# Side-chain changes in a minibinder for a DUF3143 protein

The starting design is a 93-residue helical minibinder, modelled against a DUF3143 domain-containing protein from Cyanobacteriota.

Target sequence: MPLLSPDAPLYNHTLPQIEQWLKDQGCQQDEAQPHCWHVQRPSWQAELSLDVEQITVRYIAASENRQDVQRSFKYSLSREDIEQAVFSGP

Starting binder: SMMKYIVLFGLLLPTVTLKQAINFFKDLQKAIKEKGITVDTTLKEQIELVKEQLKKFLKRYGVKISKKKFQKVLRVLLDFLQEFREEMAKAAQ

Predicted starting complex, target first:
Amino acid sequence: MPLLSPDAPLYNHTLPQIEQWLKDQGCQQDEAQPHCWHVQRPSWQAELSLDVEQITVRYIAASENRQDVQRSFKYSLSREDIEQAVFSGP
Amino acid sequence: SMMKYIVLFGLLLPTVTLKQAINFFKDLQKAIKEKGITVDTTLKEQIELVKEQLKKFLKRYGVKISKKKFQKVLRVLLDFLQEFREEMAKAAQ
């Protein structure tokens, strides 16, 4: 299977490619829920979920009132665009 | 949830895309509903439905796998069928 371009839609990648991409971003996979991932960065942390229609990110305690901020991105968006949107932080 | 099984399926069949895996499970859900699978459906009938769907998918995308890998994938799909059947039964209460 040839490597897909970062500008290809996220769901046109294989599961091993997506898992490696998340690991490369510093995410850790949940042991019980293999579609769920966690990431800790110096100034923020988030939980990511591969859902049926979209990838969902929940930034922990990221609002002014220390509430979680949730965003979702359609799989038809490129891996590169999702990467920028998610890993730039809340 | 369905995504657990989709991820397990995609890891066992590492040449298929996430889109292909998601669509396979959506089609399988439809086939289960159309066939009228219930708790009263024999195990043989359930296995044959899942086998048929898996064989069609592998043929469509030209995926060749060993007999051992086929049985592992089949197990994942049968576990999904059982969970989906239980969910349909709860929704009917």

The binder's first helix lies across target residues L15, P16, E19, P34, H35 and L50 to V52. A loop leads into the second helix, where binder L18 and K19 form backbone hydrogen bonds with the target's Y11–H13 loop. Further along, binder I22 rests on target V52 and Y75, and binder K26 forms a salt bridge with target E53.

All structures and binding changes here are computed predictions, not measurements. Each candidate mutates the parent, the best binder so far, and is compared with it.

## 1. M3R and V16H

Binder M3 packs against target H35, L50, D51 and V52, while V16 only grazes target T14 and L15. Together, M3R and V16H produce much looser predicted binding. Arginine gains a salt bridge with D51 but gives up L50 and V52, possibly a poor exchange, while histidine stays peripheral.

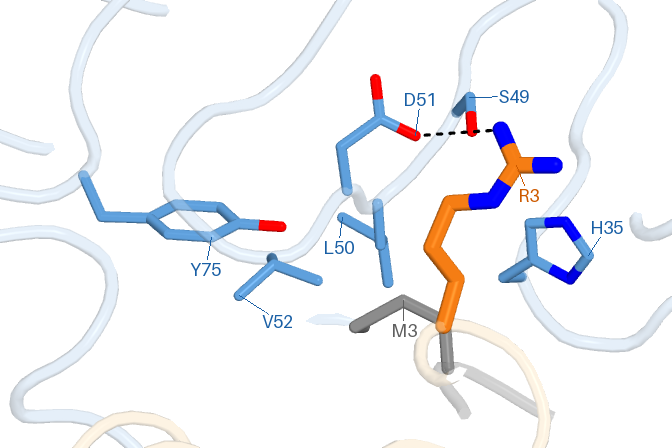
M3R near target H35, L50, D51 and V52, with the old side chain gray, the new one orange and target residues blue. The close-ups each come from a single predicted structure, whose polar contacts are dashed; a bond that most other predictions lack is treated as absent in the text.

## 2. S1H and M2A

Binder S1 brushes target H35, and M2 rests on target V52. After S1H and M2A, predicted affinity is lower. Neither new residue keeps a steady contact; alanine is probably too short to reach V52, although either mutation could be responsible.

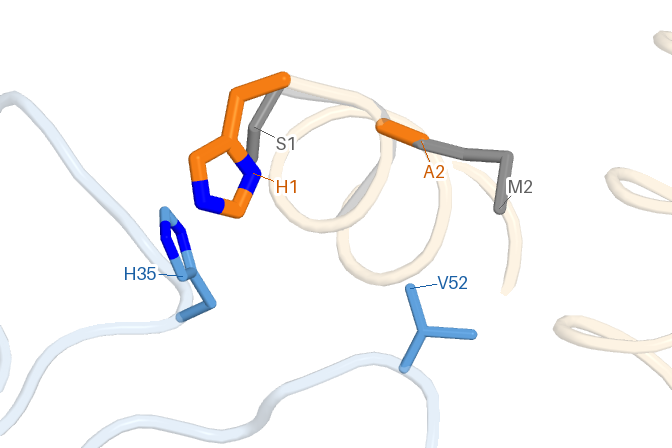
S1H and M2A with target H35 and V52.

## 3. L11R and T17I

Binder L11 lies against target L15, P16 and E19, and T17 against target N12. The L11R/T17I variant is predicted to enhance affinity and becomes the parent. Arginine forms a salt bridge with E19 and a hydrogen bond to target Q29, while isoleucine touches target H13 as well as N12. Charge pairing and broader packing may both contribute.

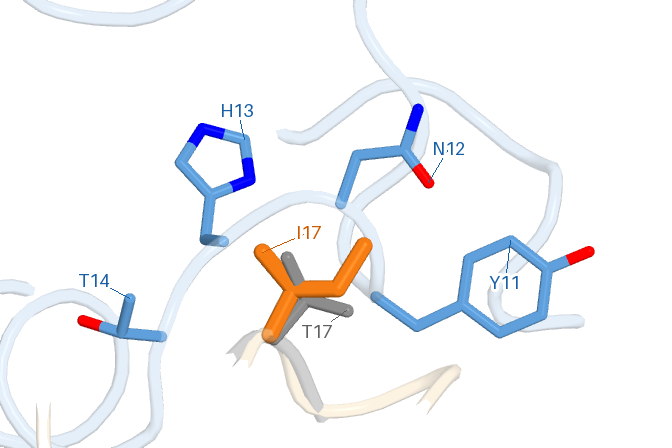
T17I beside the target loop from Y11 to T14.

## 4. I22L

Binder I22 sits on target V52 and Y75. The outcome of I22L is no real change in predicted binding, so isoleucine stays. Leucine keeps both partners, suggesting that either branching pattern suits a hydrocarbon side chain of this size here.

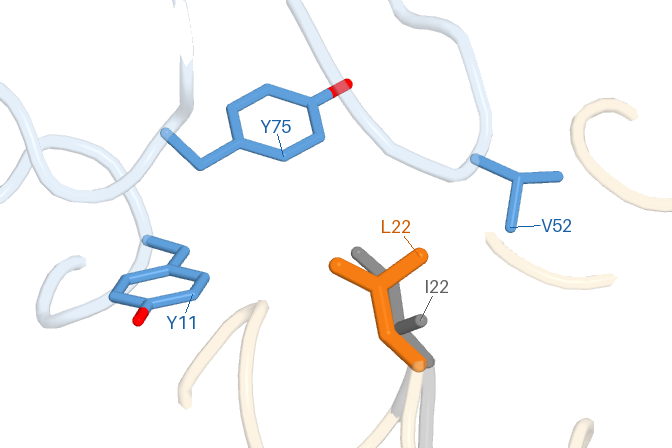
I22L among target Y11, V52 and Y75.

## 5. L18I and K19E

Besides their backbone bonds, binder L18 packs against target Y11, L15, I18 and Y75, and K19 against Y11. Relative to the parent, L18I with K19E gives far weaker modelled binding. Position 18 loses Y75 and its backbone bond to Y11, whereas glutamate retains lysine's contacts. Branching close to the backbone may fit this site badly, but the charge reversal could also matter.

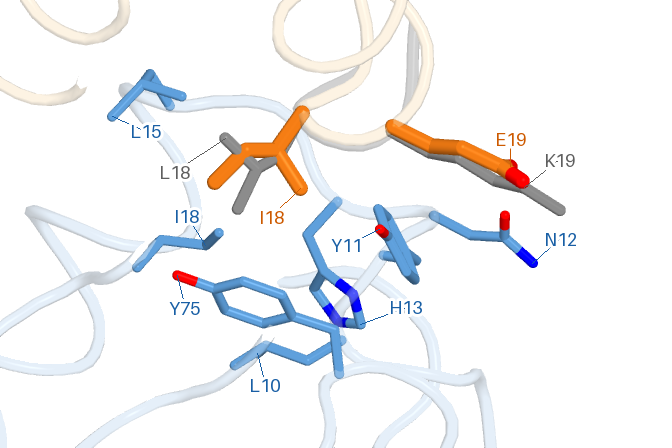
L18I and K19E with target Y11, H13, L15, I18 and Y75.

## 6. S1W and R11N

Binder S1 lies at the fringe of target H35, while R11 bonds with target E19 and Q29. Following S1W and R11N, computed affinity falls. Tryptophan finds no steady partner, and asparagine keeps only a hydrogen bond to E19. Losing arginine's charge and reach is a plausible cause.

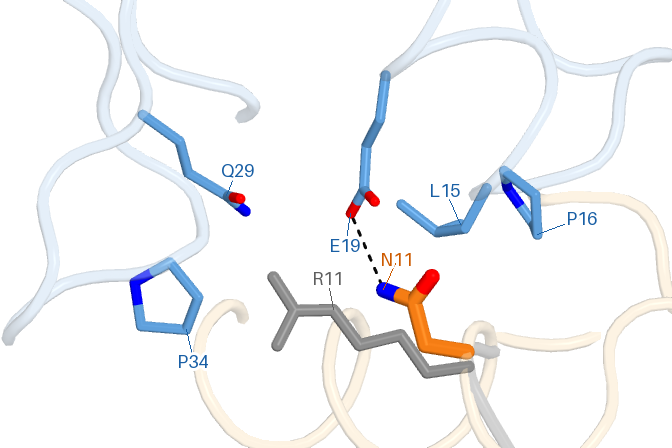
R11N near target L15, E19 and Q29.

## 7. M3R

Here M3R alone replaces the methionine covering target H35, L50, D51 and V52. The mutation is predicted to reduce affinity. Arginine again pairs with D51 and leaves L50 and V52, and binder L18 loses target L15. The salt bridge apparently cannot repay the lost nonpolar packing. The larger drop in candidate 1 hints at an added cost from V16H, though the parents differ.

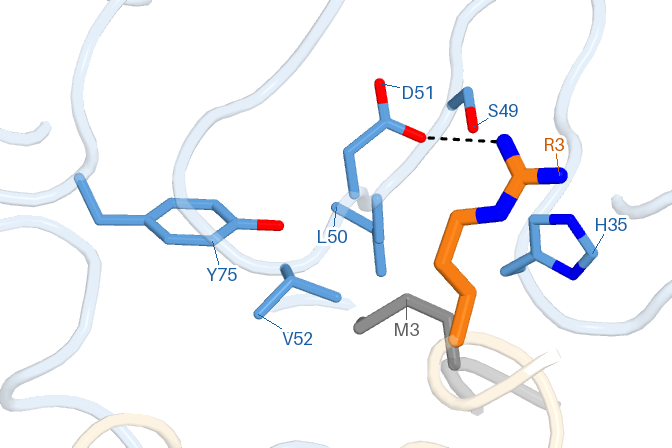
M3R with target H35 and S49 to V52.

## 8. K4Y

Binder K4 leans on target P34. K4Y results in a predicted gain in binding and is carried forward. Tyrosine has the same partner, so the gain may reflect how well a flat aromatic ring packs against proline.

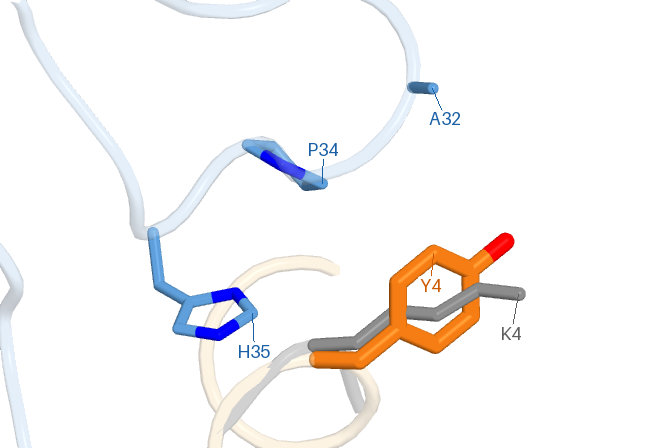
K4Y beside target A32, P34 and H35.

## 9. Y4E and I22M

Binder Y4 contacts target P34, and I22 contacts target V52 and Y75. Against the parent, Y4E with I22M yields much looser predicted binding. Glutamate shifts from P34 to target H35, and methionine exchanges V52 for target Y11. Either lost nonpolar contact could underlie the decline.

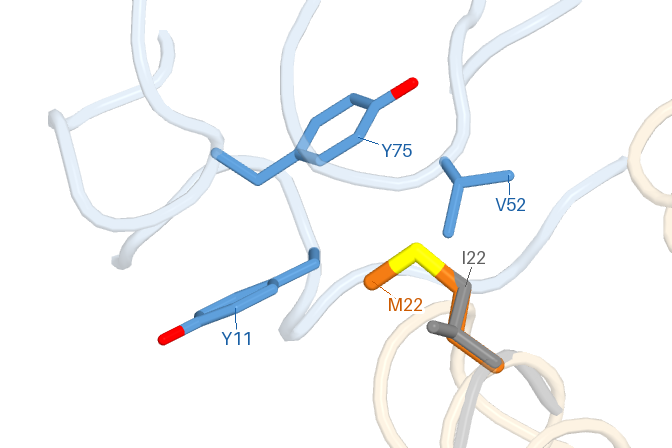
I22M near target Y11, V52 and Y75.

## 10. I22Y

This candidate puts tyrosine in place of the isoleucine against target V52 and Y75. After I22Y, expected affinity is far lower. No reliable bound arrangement emerges, so crowding by the larger ring is only a conjecture.

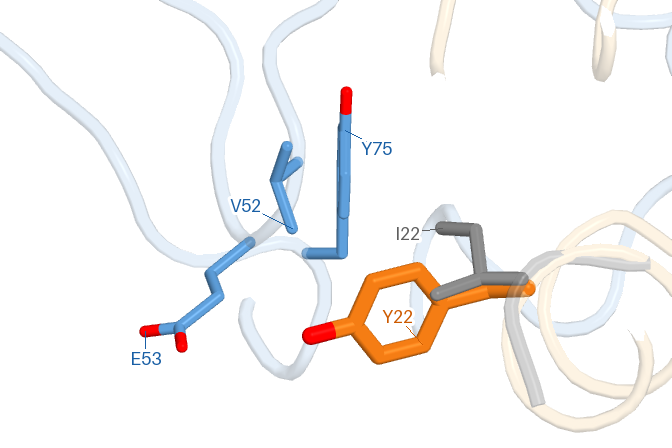
I22Y with target V52, E53 and Y75.

## 11. I22E

Glutamate now replaces the same isoleucine, again facing target V52 and Y75. I22E is predicted to reduce affinity greatly. It keeps both contacts and adds a hydrogen bond to the backbone of target E53. That bond probably cannot offset placing a negative charge on a nonpolar patch near acidic residues.

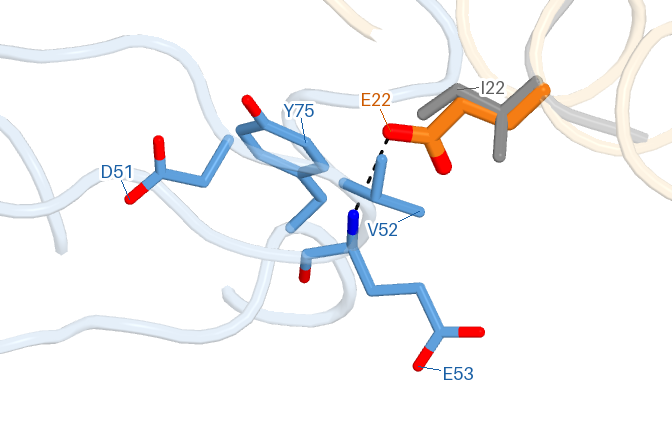
I22E among target D51, V52, E53 and Y75.

## 12. L28I and T42A

Neither L28, in the binder's second helix, nor T42, in a loop, steadily touches the target. The outcome of L28I and T42A is a gain in predicted binding, and both enter the parent. The new residues also lie off the interface, so contacts do not explain the gain.

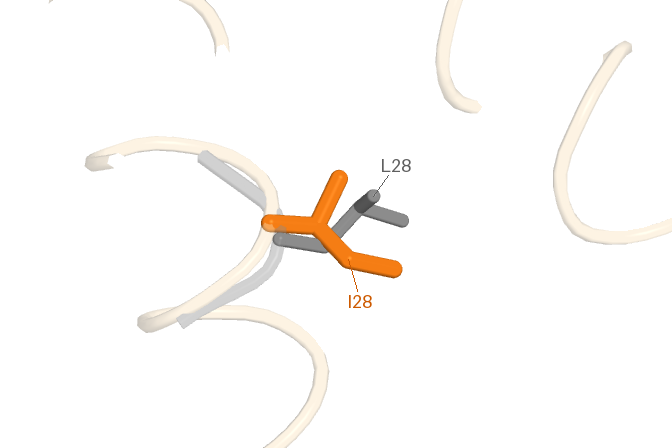
L28I, with no target residue near enough to draw.

## 13. Y61H

Y61, in the binder's third helix, has no lasting target contact. Y61H produces essentially equivalent predicted binding, and the parent stands. Histidine also stays clear of the target, consistent with the neutral result.

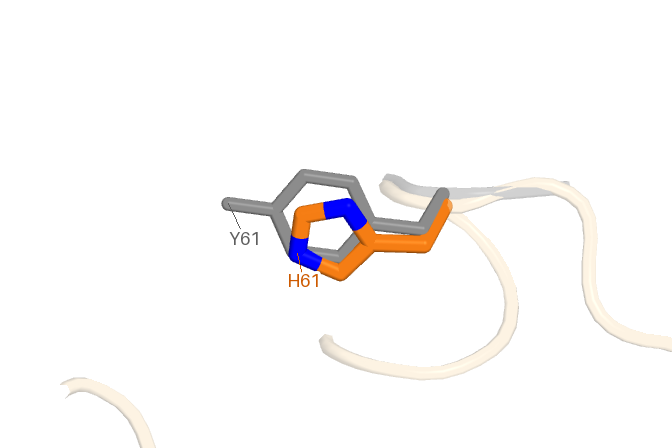
Y61H, with no target residue close enough to show.

## 14. M2V and V7H

Binder M2 covers target V52, and V7 nestles against target L15, P34 and H35. With M2V and V7H, modelled affinity is lower. Valine scarcely reaches V52, while histidine keeps the old partners and adds target L50. Thinner packing at position 2 or a polar ring in largely nonpolar surroundings may be responsible.

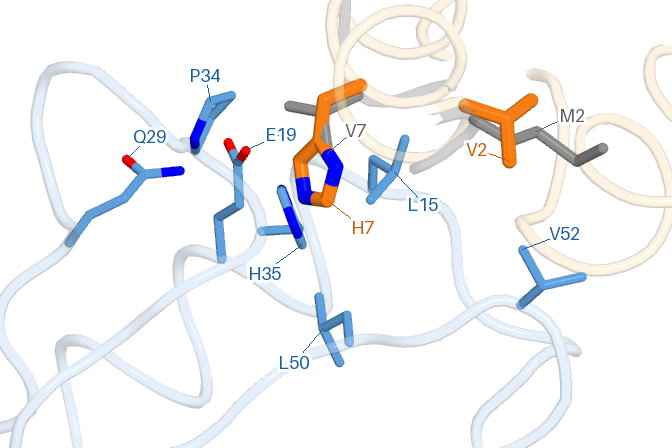
M2V and V7H with target L15, P34, H35, L50 and V52.

## 15. V7I and P14Y

Binder V7 meets target L15, P34 and H35, while P14 now only skims target T14 and P16. The V7I/P14Y variant is predicted to reduce affinity sharply. Its placement is too uncertain to assign contacts. Extra bulk at position 7 or loss of proline's restraint on the loop might disturb the fit.

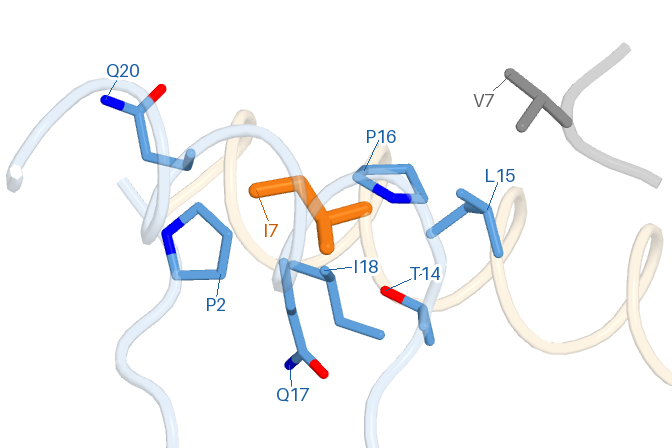
V7I, overlaid on the earlier design's pose, near target T14, L15, P16 and I18.

## 16. V16Y and K19R

Binder V16 lightly touches target T14 and L15, and K19 packs and bonds with target Y11. V16Y and K19R bring a large predicted loss of binding. The contacts persist, and arginine adds a hydrogen bond to target N12, so they offer no explanation. As in candidate 1, a ring at position 16 may strain the loop.

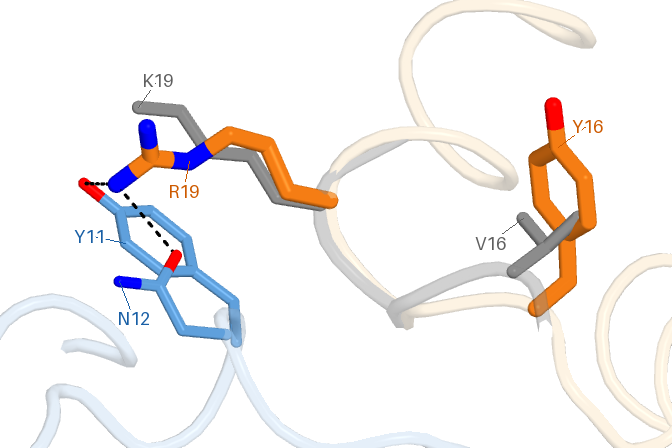
V16Y and K19R with target Y11 and N12.

## 17. I17T and L18E

Binder I17 lies on target N12 and H13, and L18 sits among target Y11, L15, I18 and Y75. Compared with the parent, I17T with L18E produces far looser computed binding. Threonine loses H13, and binder V7 loses L15. Glutamate keeps leucine's contacts and adds a hydrogen bond to Y75, but burying its charge is likely costly.

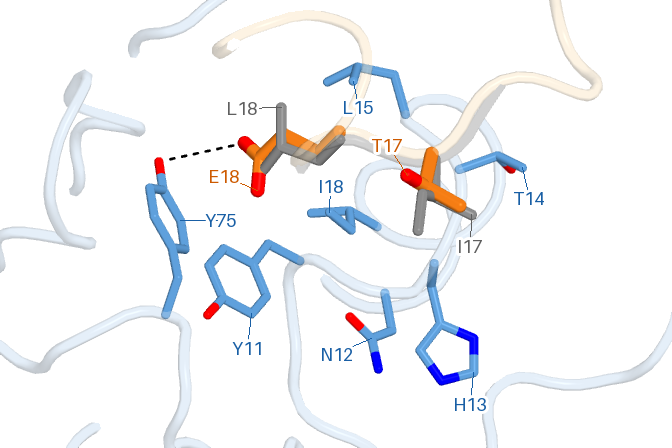
I17T and L18E among target Y11, N12, H13, L15, I18 and Y75.

## 18. R11N and P14L

Binder R11 engages target E19 and Q29, while P14 grazes target T14 and P16. After R11N and P14L, predicted affinity is much lower, and no dependable pose emerges. The drop exceeds that of candidate 6, which also carries R11N, tentatively implicating the loss of proline.

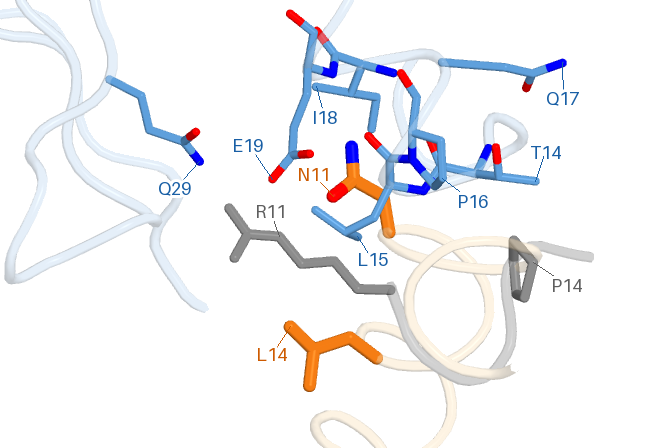
R11N and P14L, superimposed on the earlier design's pose, near target T14, P16, E19 and Q29.

## 19. G10D and P14A

Binder G10 just reaches target L15 and P16, and P14 borders target T14 and P16. The G10D/P14A variant is expected to reduce affinity greatly. Aspartate presses on L15 and alanine brushes P16, while binder V7 loses L15 and R11 loses both E19 and Q29. The added side chain or a looser loop may displace the first helix.

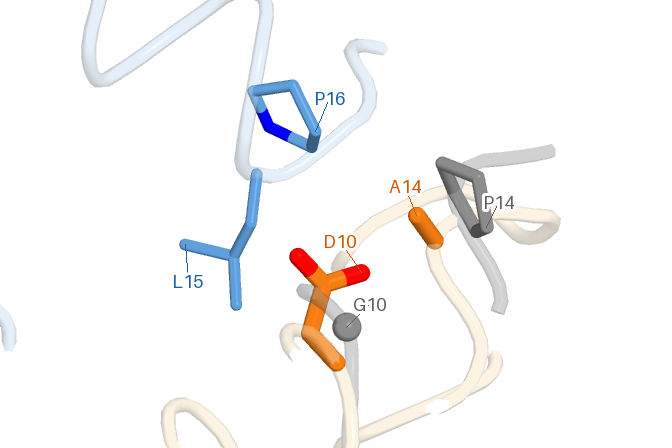
G10D and P14A beside target L15 and P16.

## The resulting design and the target's preferences

The best design is candidate 12, carrying K4Y, L11R, T17I, L28I and T42A. It is predicted to bind far better than the start, with a confidently modelled interface.

Final binder: SMMYYIVLFGRLLPTVILKQAINFFKDIQKAIKEKGITVDTALKEQIELVKEQLKKFLKRYGVKISKKKFQKVLRVLLDFLQEFREEMAKAAQ

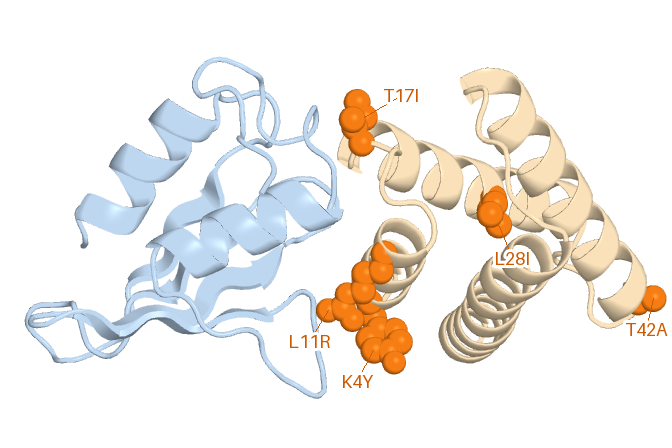
The final complex, with the target pale blue, the binder pale orange and the changed side chains as orange spheres.

The predictions favor nonpolar packing at the heart of this interface. Single mutations support methionine at binder position 3 against target L50 and V52, tyrosine at 4 against target P34, and isoleucine or leucine at 22 against target V52 and Y75.

Paired mutations give less certain support for binder M2 on target V52, a compact V7 near target L15, and I17 and L18 along the target's Y11–H13 loop, where L18 and K19 supply backbone bonds. A long, positive side chain at binder position 11 appears to suit target E19 and Q29. Binder K26 also pairs with target E53, but is never varied.

The predictions disfavor charge at binder positions 3 and 22, and probably 18, even when it creates a new bond, as well as tyrosine at 22. Binder G10, P14 and V16 seem best preserved despite their faint contacts: every candidate altering them suffers a large predicted loss, although always alongside another mutation.